Scientist: The surface this minibinder covers is a mostly helical patch, rich in aromatic and aliphatic side chains, on a GTP-binding protein from Candidatus Thorarchaeota.

The target is: MSSRPDTYRILVAGDEELGFSFCEKLLNKKLADPRELAKKSLERPWPKDEWVKHTTIMKNGIIFTLELDLELHGPWVWELYNALEPRDYFRRFTGIVLCADPTRVNLPSELSNFLDSANIHVGHPLPTIMIVDRSSRLMKGQTEALREIAKTLSVPVFFIKLSTGENIDESFKSLAMEVHQRATVQ

The starting binder is: MKTKKEYRELMKKLVNITRKNQKEMSYYSKAEAIRILQGVDDDYLSLYGGDSLLDDVDLADFL

Co-folded model of the target and the binder:
């Protein structure tokens, strides 16, 4: 009897450097050298199987095995896809990881504009988490400012440590649970 | 289904977006941009044949 895992596609967006590091830590492996992969793009696309996270969640005493395909997109990649087929771009995803760089001056408006676009094209908000790296010390008041941004966006925020892996699996499982719950109830 | 003119306008727009953001793009983003441009060109050639929409664009220049 074949048992196929539930498969979801997750957009990793915002700060690309944070997003890449998050994916490497989450997948517990070195991802392909980005410079070499870019050269190969003249001939062939990225291997898809390197970016798949397998995880389990428990809901009502039942264990579900999930397969989550991660796609790391910077803000201008969104712009390219929006020019191509804007409605279909966001509809490919069932969840979003927003990678917030607290040093960016226009962070609240950039994240708000991105989520508004997704909401418009999908017709409802997608399950979303916001992540912030605290491997280096956050300045006084930055934590509260980031929580306020997350509250305004109506998304949970997780402070992770890339240096130790702290909170990485926990943040992603929170997203995975919400993605699965929406797919199986609604 | 897009016309020849619509494909030319789309490719011009996509190339401009890529050029505008080139210096800020990671190598992963550059790879994805190249894939998108090639895909649109492949679709165009499949439908209409003739000259590539990328004849005057050196994709390696985006790297």
């Amino acid at each position: 009897m074949s048992s196929r895992p539930d498969t979801y596609r997750i957009l990793v967006a915002g700060d690309e450097e944070l997003g890449f590091s998050f994916c490497e830590k989450l997948l517990n492996k070195k991802l392909a050298d980005p410079r070499e992969l870019a050269k190969k793009s003249l001939e062939r696309p990225w291997p898809k199987d390197e970016w798949v996270k397998h995880t389990t969640i428990m809901k009502n005493g039942i264990i579900f095995t999930l397969e989550l395909d991660l796609e790391l997109h910077g803000p201008w990649v969104w712009e390219l896809y929006n020019a191509l087929e804007p409605r279909d771009y966001f509809r490919r995803f069932t969840g979003i990881v927003l990678c917030a760089d607290p040093t960016r001056v226009n962070l609240p408006s950039e994240l708000s504009n991105f989520l508004d676009s997704a909401n418009i094209h999908v017709g409802h908000p997608l399950p979303t988490i916001m992540i912030v790296d605290r491997s280096s010390r956050l300045m006084k008041g930055q934590t509260e400012a980031l929580r306020e941004i997350a509250k305004t966006l109506s998304v949970p925020v997780f402070f992770i440590k890339l240096s130790t892996g702290e909170n990485i699996d926990e943040s992603f499982k929170s997203l995975a649970m919400e993605v699965h719950q929406r797919a199986t109830v609604q | 289904m897009k016309t020849k003119k619509e494909y030319r306008e789309l490719m011009k727009k996509l190339v401009n977006i890529t050029r505008k953001n080139q210096k800020e793009m990671s190598y992963y983003s550059k790879a994805e941009a190249i894939r998108i441009l090639q895909g649109v060109d492949d679709d165009y050639l499949s439908l209409y044949g003739g000259d590539s929409l990328l004849d005057d664009v050196d994709l390696a220049d985006f790297l």

Colleague: All the structures and binding outcomes here are computed, and none is measured.

Scientist: Is binding worse or better with the binder swap L63->I?

Colleague: Neither; predicted binding is about the same, so the start remains the incumbent, our best design so far. At the binder's tail, isoleucine keeps leucine's contacts with target A38 and L42 and gives up K39, apparently at little cost.

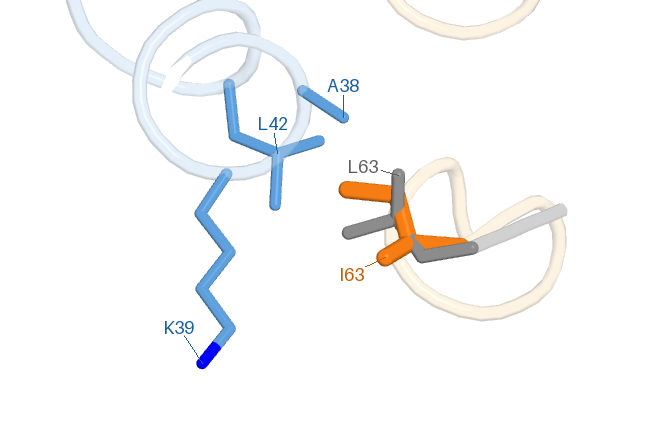
L63->I beside target A38, K39 and L42, with the old side chain gray, the new one orange and target residues blue. Dashes in these pictures mark polar contacts in a single prediction; a bond that most other predictions lack is treated as absent in the text.

Scientist: I only have budget for mutants that improve binding. Does S29->E with R35->M, D43->E and L63->I qualify?

Colleague: It qualifies; predicted binding goes up, and all four swaps carry forward. In binder helix 2, S29 hydrogen-bonds to target E16 and W76. Glutamate instead lies against target G74, W76 and V77 and bonds to W76's backbone, despite E16's like charge nearby. Binder M35 reaches target S41 and W46, where arginine has no steady contact. Binder position 43 stays unengaged, and 63 keeps its partners. The added packing plausibly helps, but no single swap can take credit.

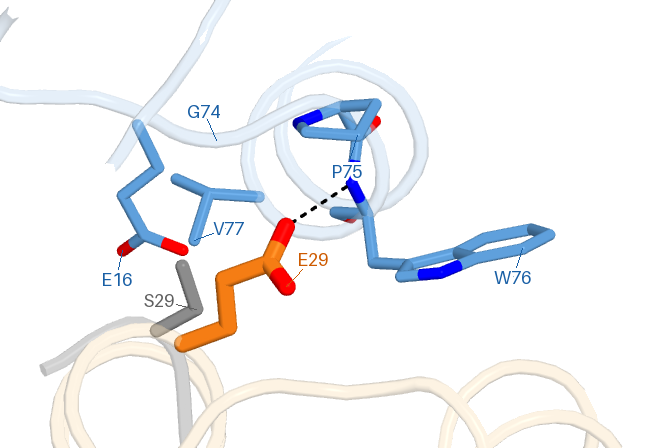
S29->E with target E16, G74, P75, W76 and V77.

Scientist: Would E24->S hurt the binder's grip?

Colleague: Yes, it is expected to weaken binding. Both side chains touch target W76 from helix 1, so the contacts leave this unexplained. Perhaps serine covers less of the ring.

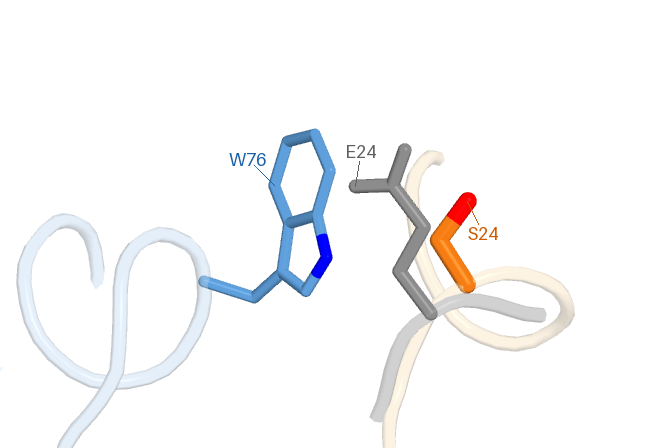
E24->S beside target W76.

Scientist: Does T18->Y bring stronger binding than the incumbent's?

Colleague: No, modelled binding weakens greatly. Threonine in helix 1 only grazes target L80, tyrosine finds no stable partner, and binder Y27 loses its hydrogen bond to target R35. The bulky ring may disturb how the helices sit.

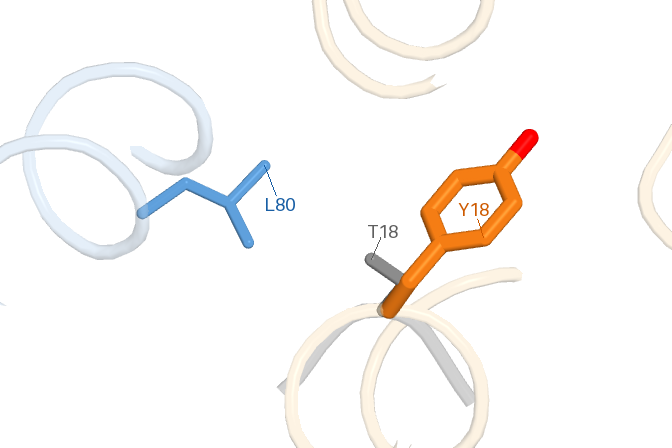
T18->Y near target L80.

Scientist: Is K2->G with E29->I harmful or helpful?

Colleague: Very harmful, going by the prediction, which cannot place the binder reliably. Binder K2 has no steady target contact, so I suspect position 29, where isoleucine's side chain cannot bond to target W76's backbone. The pairing leaves that unproven.

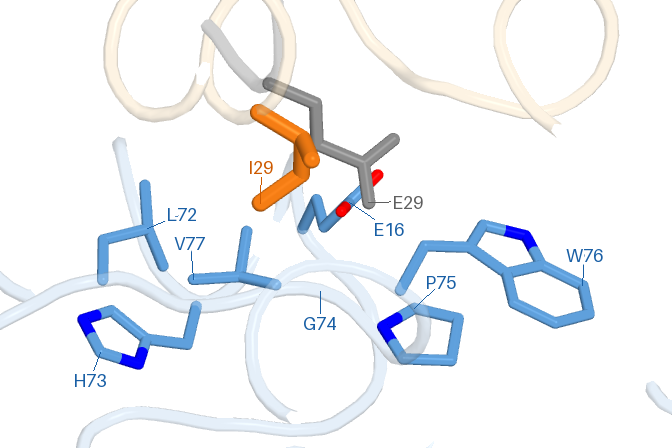
E29->I with target E16 and L72 through V77.

Scientist: Is binding worse or better with I36->F?

Colleague: Far worse in the model, with no dependable bound arrangement. Isoleucine in helix 2 nestles against target L80 and Y81. Phenylalanine is also hydrophobic, but probably too large there.

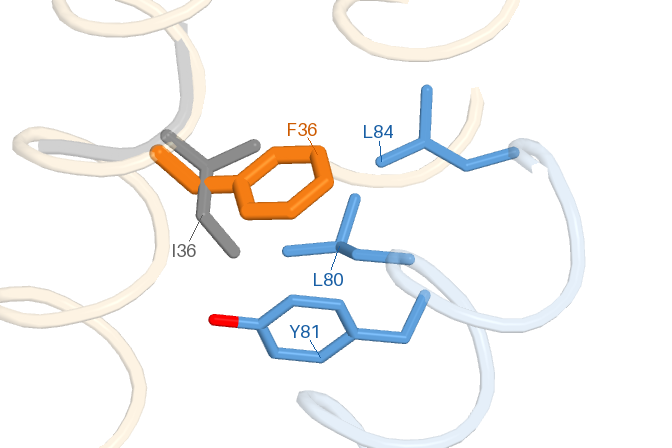
I36->F with target L80, Y81 and L84.

Scientist: Does S26->A with Y27->A earn a place in my budget?

Colleague: It doesn't; computed binding goes down. The binder's loop residue 26 loses its hydrogen bond to target E16. Alanine at 27 still touches target P34 and R35, but gives up A38 and the bond to R35. Binder Q38 also leaves target W46. Removing either hydroxyl could contribute.

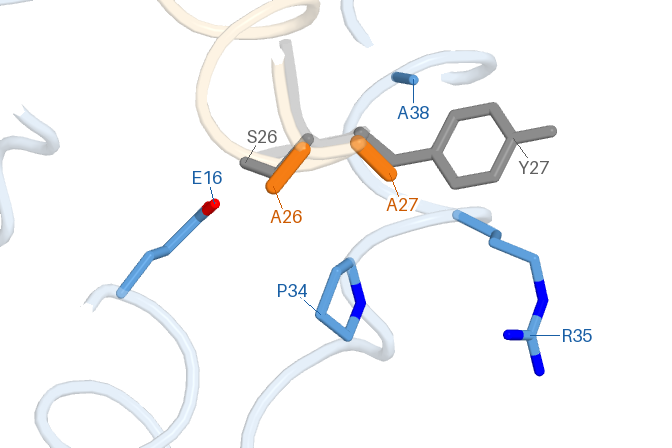
S26->A and Y27->A with target E16, P34, R35 and A38.

Scientist: Would Y28->V with A31->F hurt the grip?

Colleague: Yes, predicted binding weakens. In helix 2, tyrosine reaches target E16, L37, W51 and L72, while valine manages only E16 and P34. Phenylalanine at 31 keeps target A38 but trades L37 for L42, and binder Y27 loses much of its hold. Lost reach and added crowding are both plausible causes.

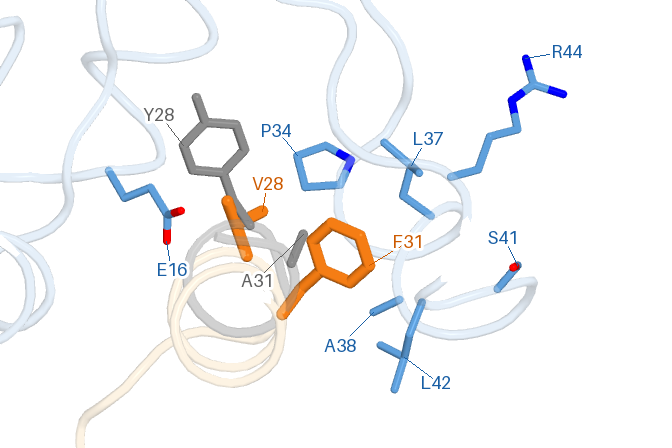
Y28->V and A31->F with target residues including E16, P34, L37, A38 and L42.

Scientist: Does E24->F with Y28->T bind more strongly than the incumbent?

Colleague: No, modelled binding weakens. Binder position 24 still touches target W76. Threonine hydrogen-bonds to target E16 but abandons L37, W51 and L72. New contacts, from binder K20 and N21 to target E79 and from binder I36 to target L84, apparently cannot compensate.

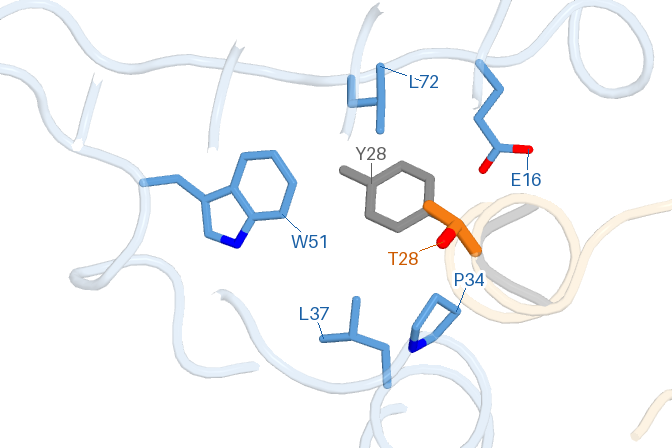
Y28->T with target E16, P34, L37, W51 and L72.

Scientist: Is N21->Q with Y27->R harmful or helpful?

Colleague: Very harmful, the model suggests, and no trustworthy complex emerges. In the incumbent, N21 touches target W76, and Y27 lies over target P34, R35 and A38. Arginine might be repelled by that R35, though the longer glutamine could also be responsible.

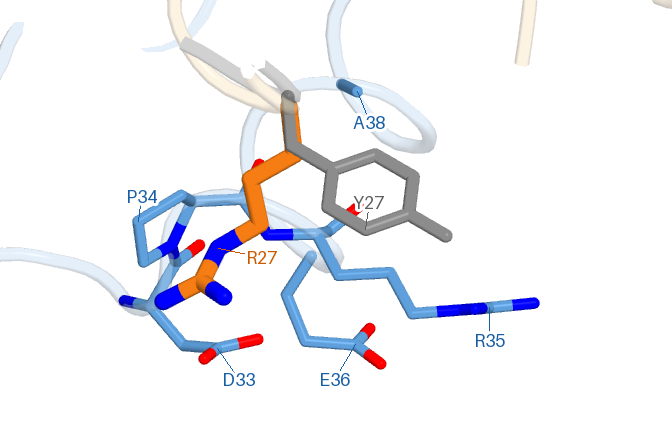
Y27->R, laid onto the earlier design's pose, with target D33 through E36 and A38.

Scientist: Is binding worse or better with M25->F and E32->L?

Colleague: Far worse, as predicted binding goes. Binder loop residue 25 still meets target W76, and 32 in helix 2 still meets target V77. Binder K20 and N21 even gain polar links to target E79. The contacts don't explain the drop.

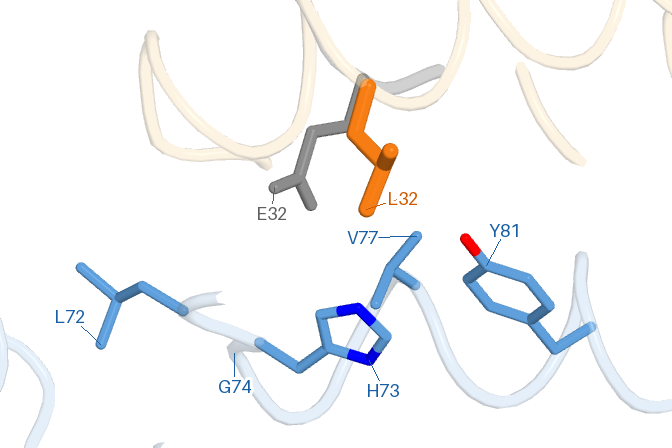
E32->L with target L72, H73, G74, V77 and Y81.

Scientist: Does N21->I with Q38->E qualify for my budget?

Colleague: It doesn't; computed binding falls sharply. Isoleucine keeps target W76, but glutamate in helix 2 loses glutamine's packing and hydrogen bond with target W46. The binder shifts: its M25 leaves target W76, its Y27 loosens, and its E32 approaches the like-charged target E16. Binder K20 and Y28 gain target E79 and R35, respectively, seemingly too little to offset this.

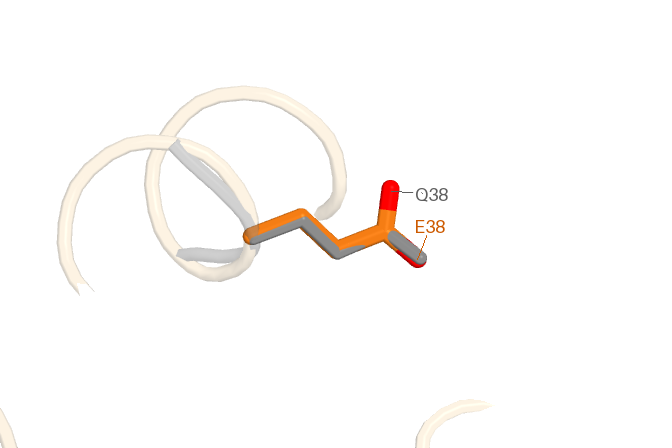
Q38->E, with the old binder laid onto the new pose and no target residue close enough to draw.

Scientist: Would E29->F hurt the grip?

Colleague: Yes, binding is expected to weaken. The ring touches more of the target, adding L72 and H73, but the bond to W76's backbone disappears, and binder E32 loses target V77. I infer that this hydrogen bond is worth more than extra bulk.

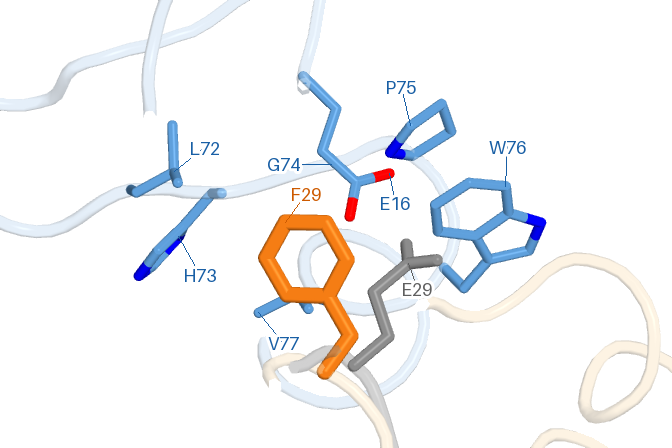
E29->F with target E16 and L72 through V77.

Scientist: Does I36->P give stronger binding than the incumbent's?

Colleague: No, predicted binding weakens greatly, and the binder's placement becomes uncertain. Proline lacks the backbone NH that a helix uses, so it probably distorts the segment facing target L80 and Y81.

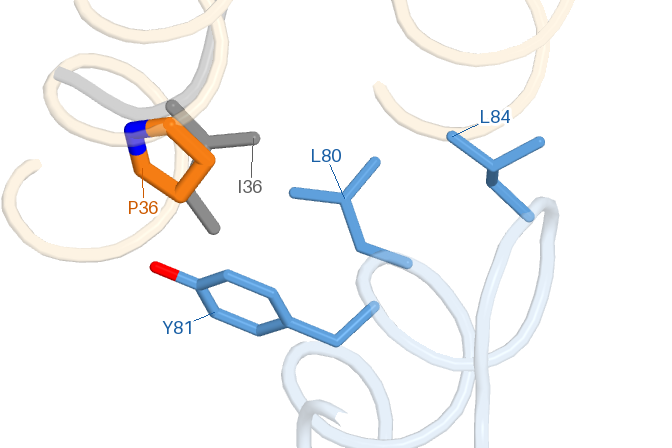
I36->P with target L80, Y81 and L84.

Scientist: Is N21->A with D58->N harmful or helpful?

Colleague: Helpful, according to the prediction, and this mutant becomes the incumbent. Alanine touches target W76 as asparagine does, while binder loop position 58 has no steady target contact either way. The contacts offer no explanation. Alanine's preference for helices or the removal of a negative charge might matter.

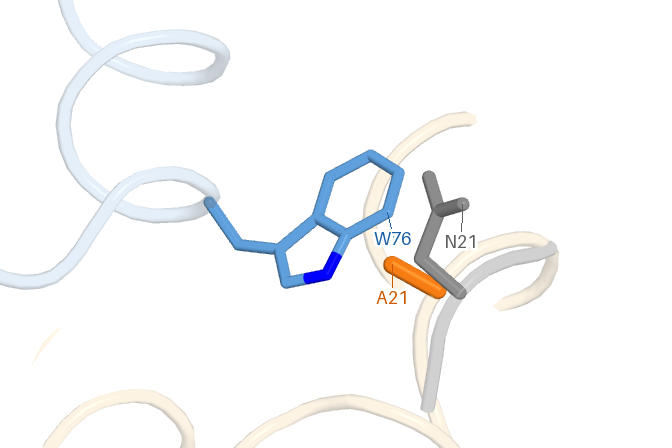
N21->A beside target W76.

Scientist: Is binding worse or better with S26->A alone?

Colleague: Worse in the model. Alanine merely brushes target E16, where serine donates a hydrogen bond. Binder Q38 gains contact with target R44, yet the hydroxyl seems to count for more.

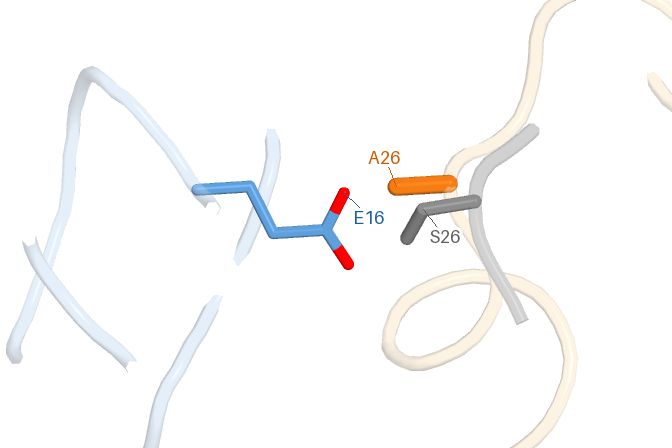
S26->A beside target E16.

Scientist: Does Y28->R merit my budget?

Colleague: It does; predicted binding goes up, and the swap is kept. In this incumbent, tyrosine touches target E16, F20, P34 and L37 and bonds to A32's backbone. Arginine lies along target E16, W51 and L72, and binder A60 gains target L42. Arginine has the reach that valine and threonine lack, and its charge may suit E16, although no salt bridge is modelled.

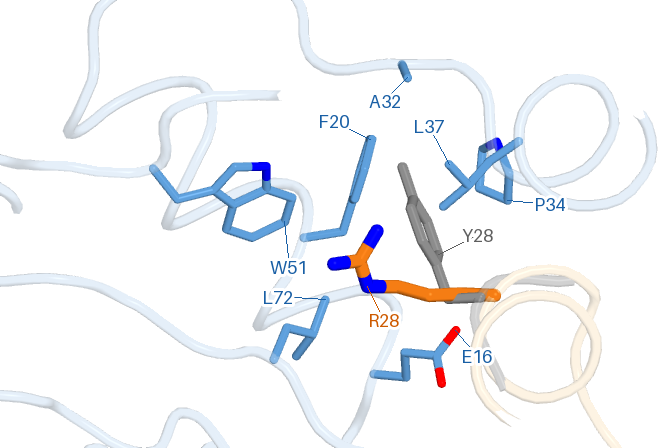
Y28->R with target E16, F20, A32, P34, L37, W51 and L72.

Scientist: Would A31->M hurt the grip?

Colleague: Yes, computed binding weakens greatly. Alanine in helix 2 sits against target L37 and A38, whereas methionine meets A38 and L42, just as phenylalanine does. A large side chain here probably props the helix away from the target.

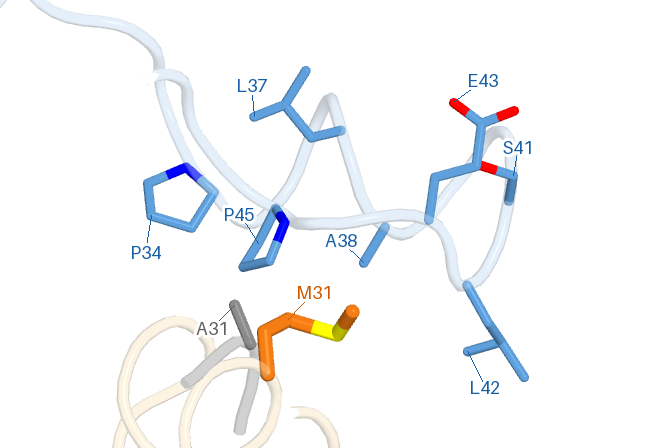
A31->M with target residues including L37, A38, S41 and L42.

Scientist: Which design is best overall?

Colleague: The one carrying N21->A, Y28->R, S29->E, R35->M, D43->E, D58->N and L63->I. It is predicted to bind far better than the start, with a confidently modelled interface.

Its sequence is: MKTKKEYRELMKKLVNITRKAQKEMSYREKAEAIMILQGVDDEYLSLYGGDSLLDDVNLADFI

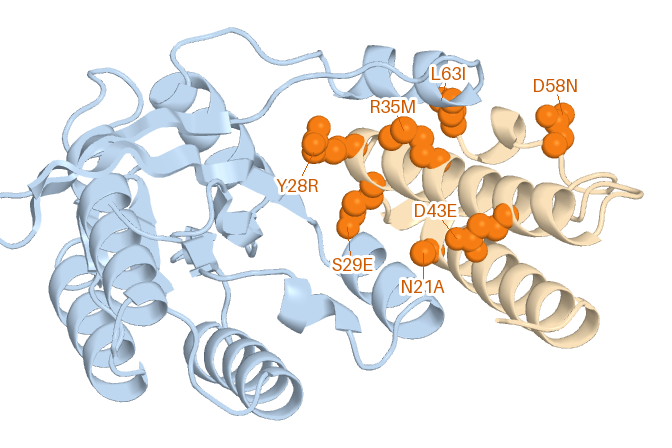
The final complex, with the target pale blue, the binder pale orange and side chains that differ from the start as orange spheres.

Scientist: What does this target want from a binder?

Colleague: The predictions favor nonpolar cover for the target helix running from W76 to L84. Binder L10, L14, I17 and I36 cover target L80, Y81 and L84, while binder A21, E24 and M25 surround target W76. Binder Y27, A31, I34, M35 and the tail cover the target stretch from P34 to W46.

They also favor well-placed polar groups on the binder: a hydroxyl at 26 for target E16, a long side chain such as arginine at 28, glutamate at 29 for target W76's backbone, and probably tyrosine at 27 and glutamine at 38. Keep binder position 31 small and 36 isoleucine, and avoid tyrosine at 18, serine at 24 and hydrophobic replacements at 29. A bigger or greasier side chain is no guarantee of stronger predicted binding on this surface.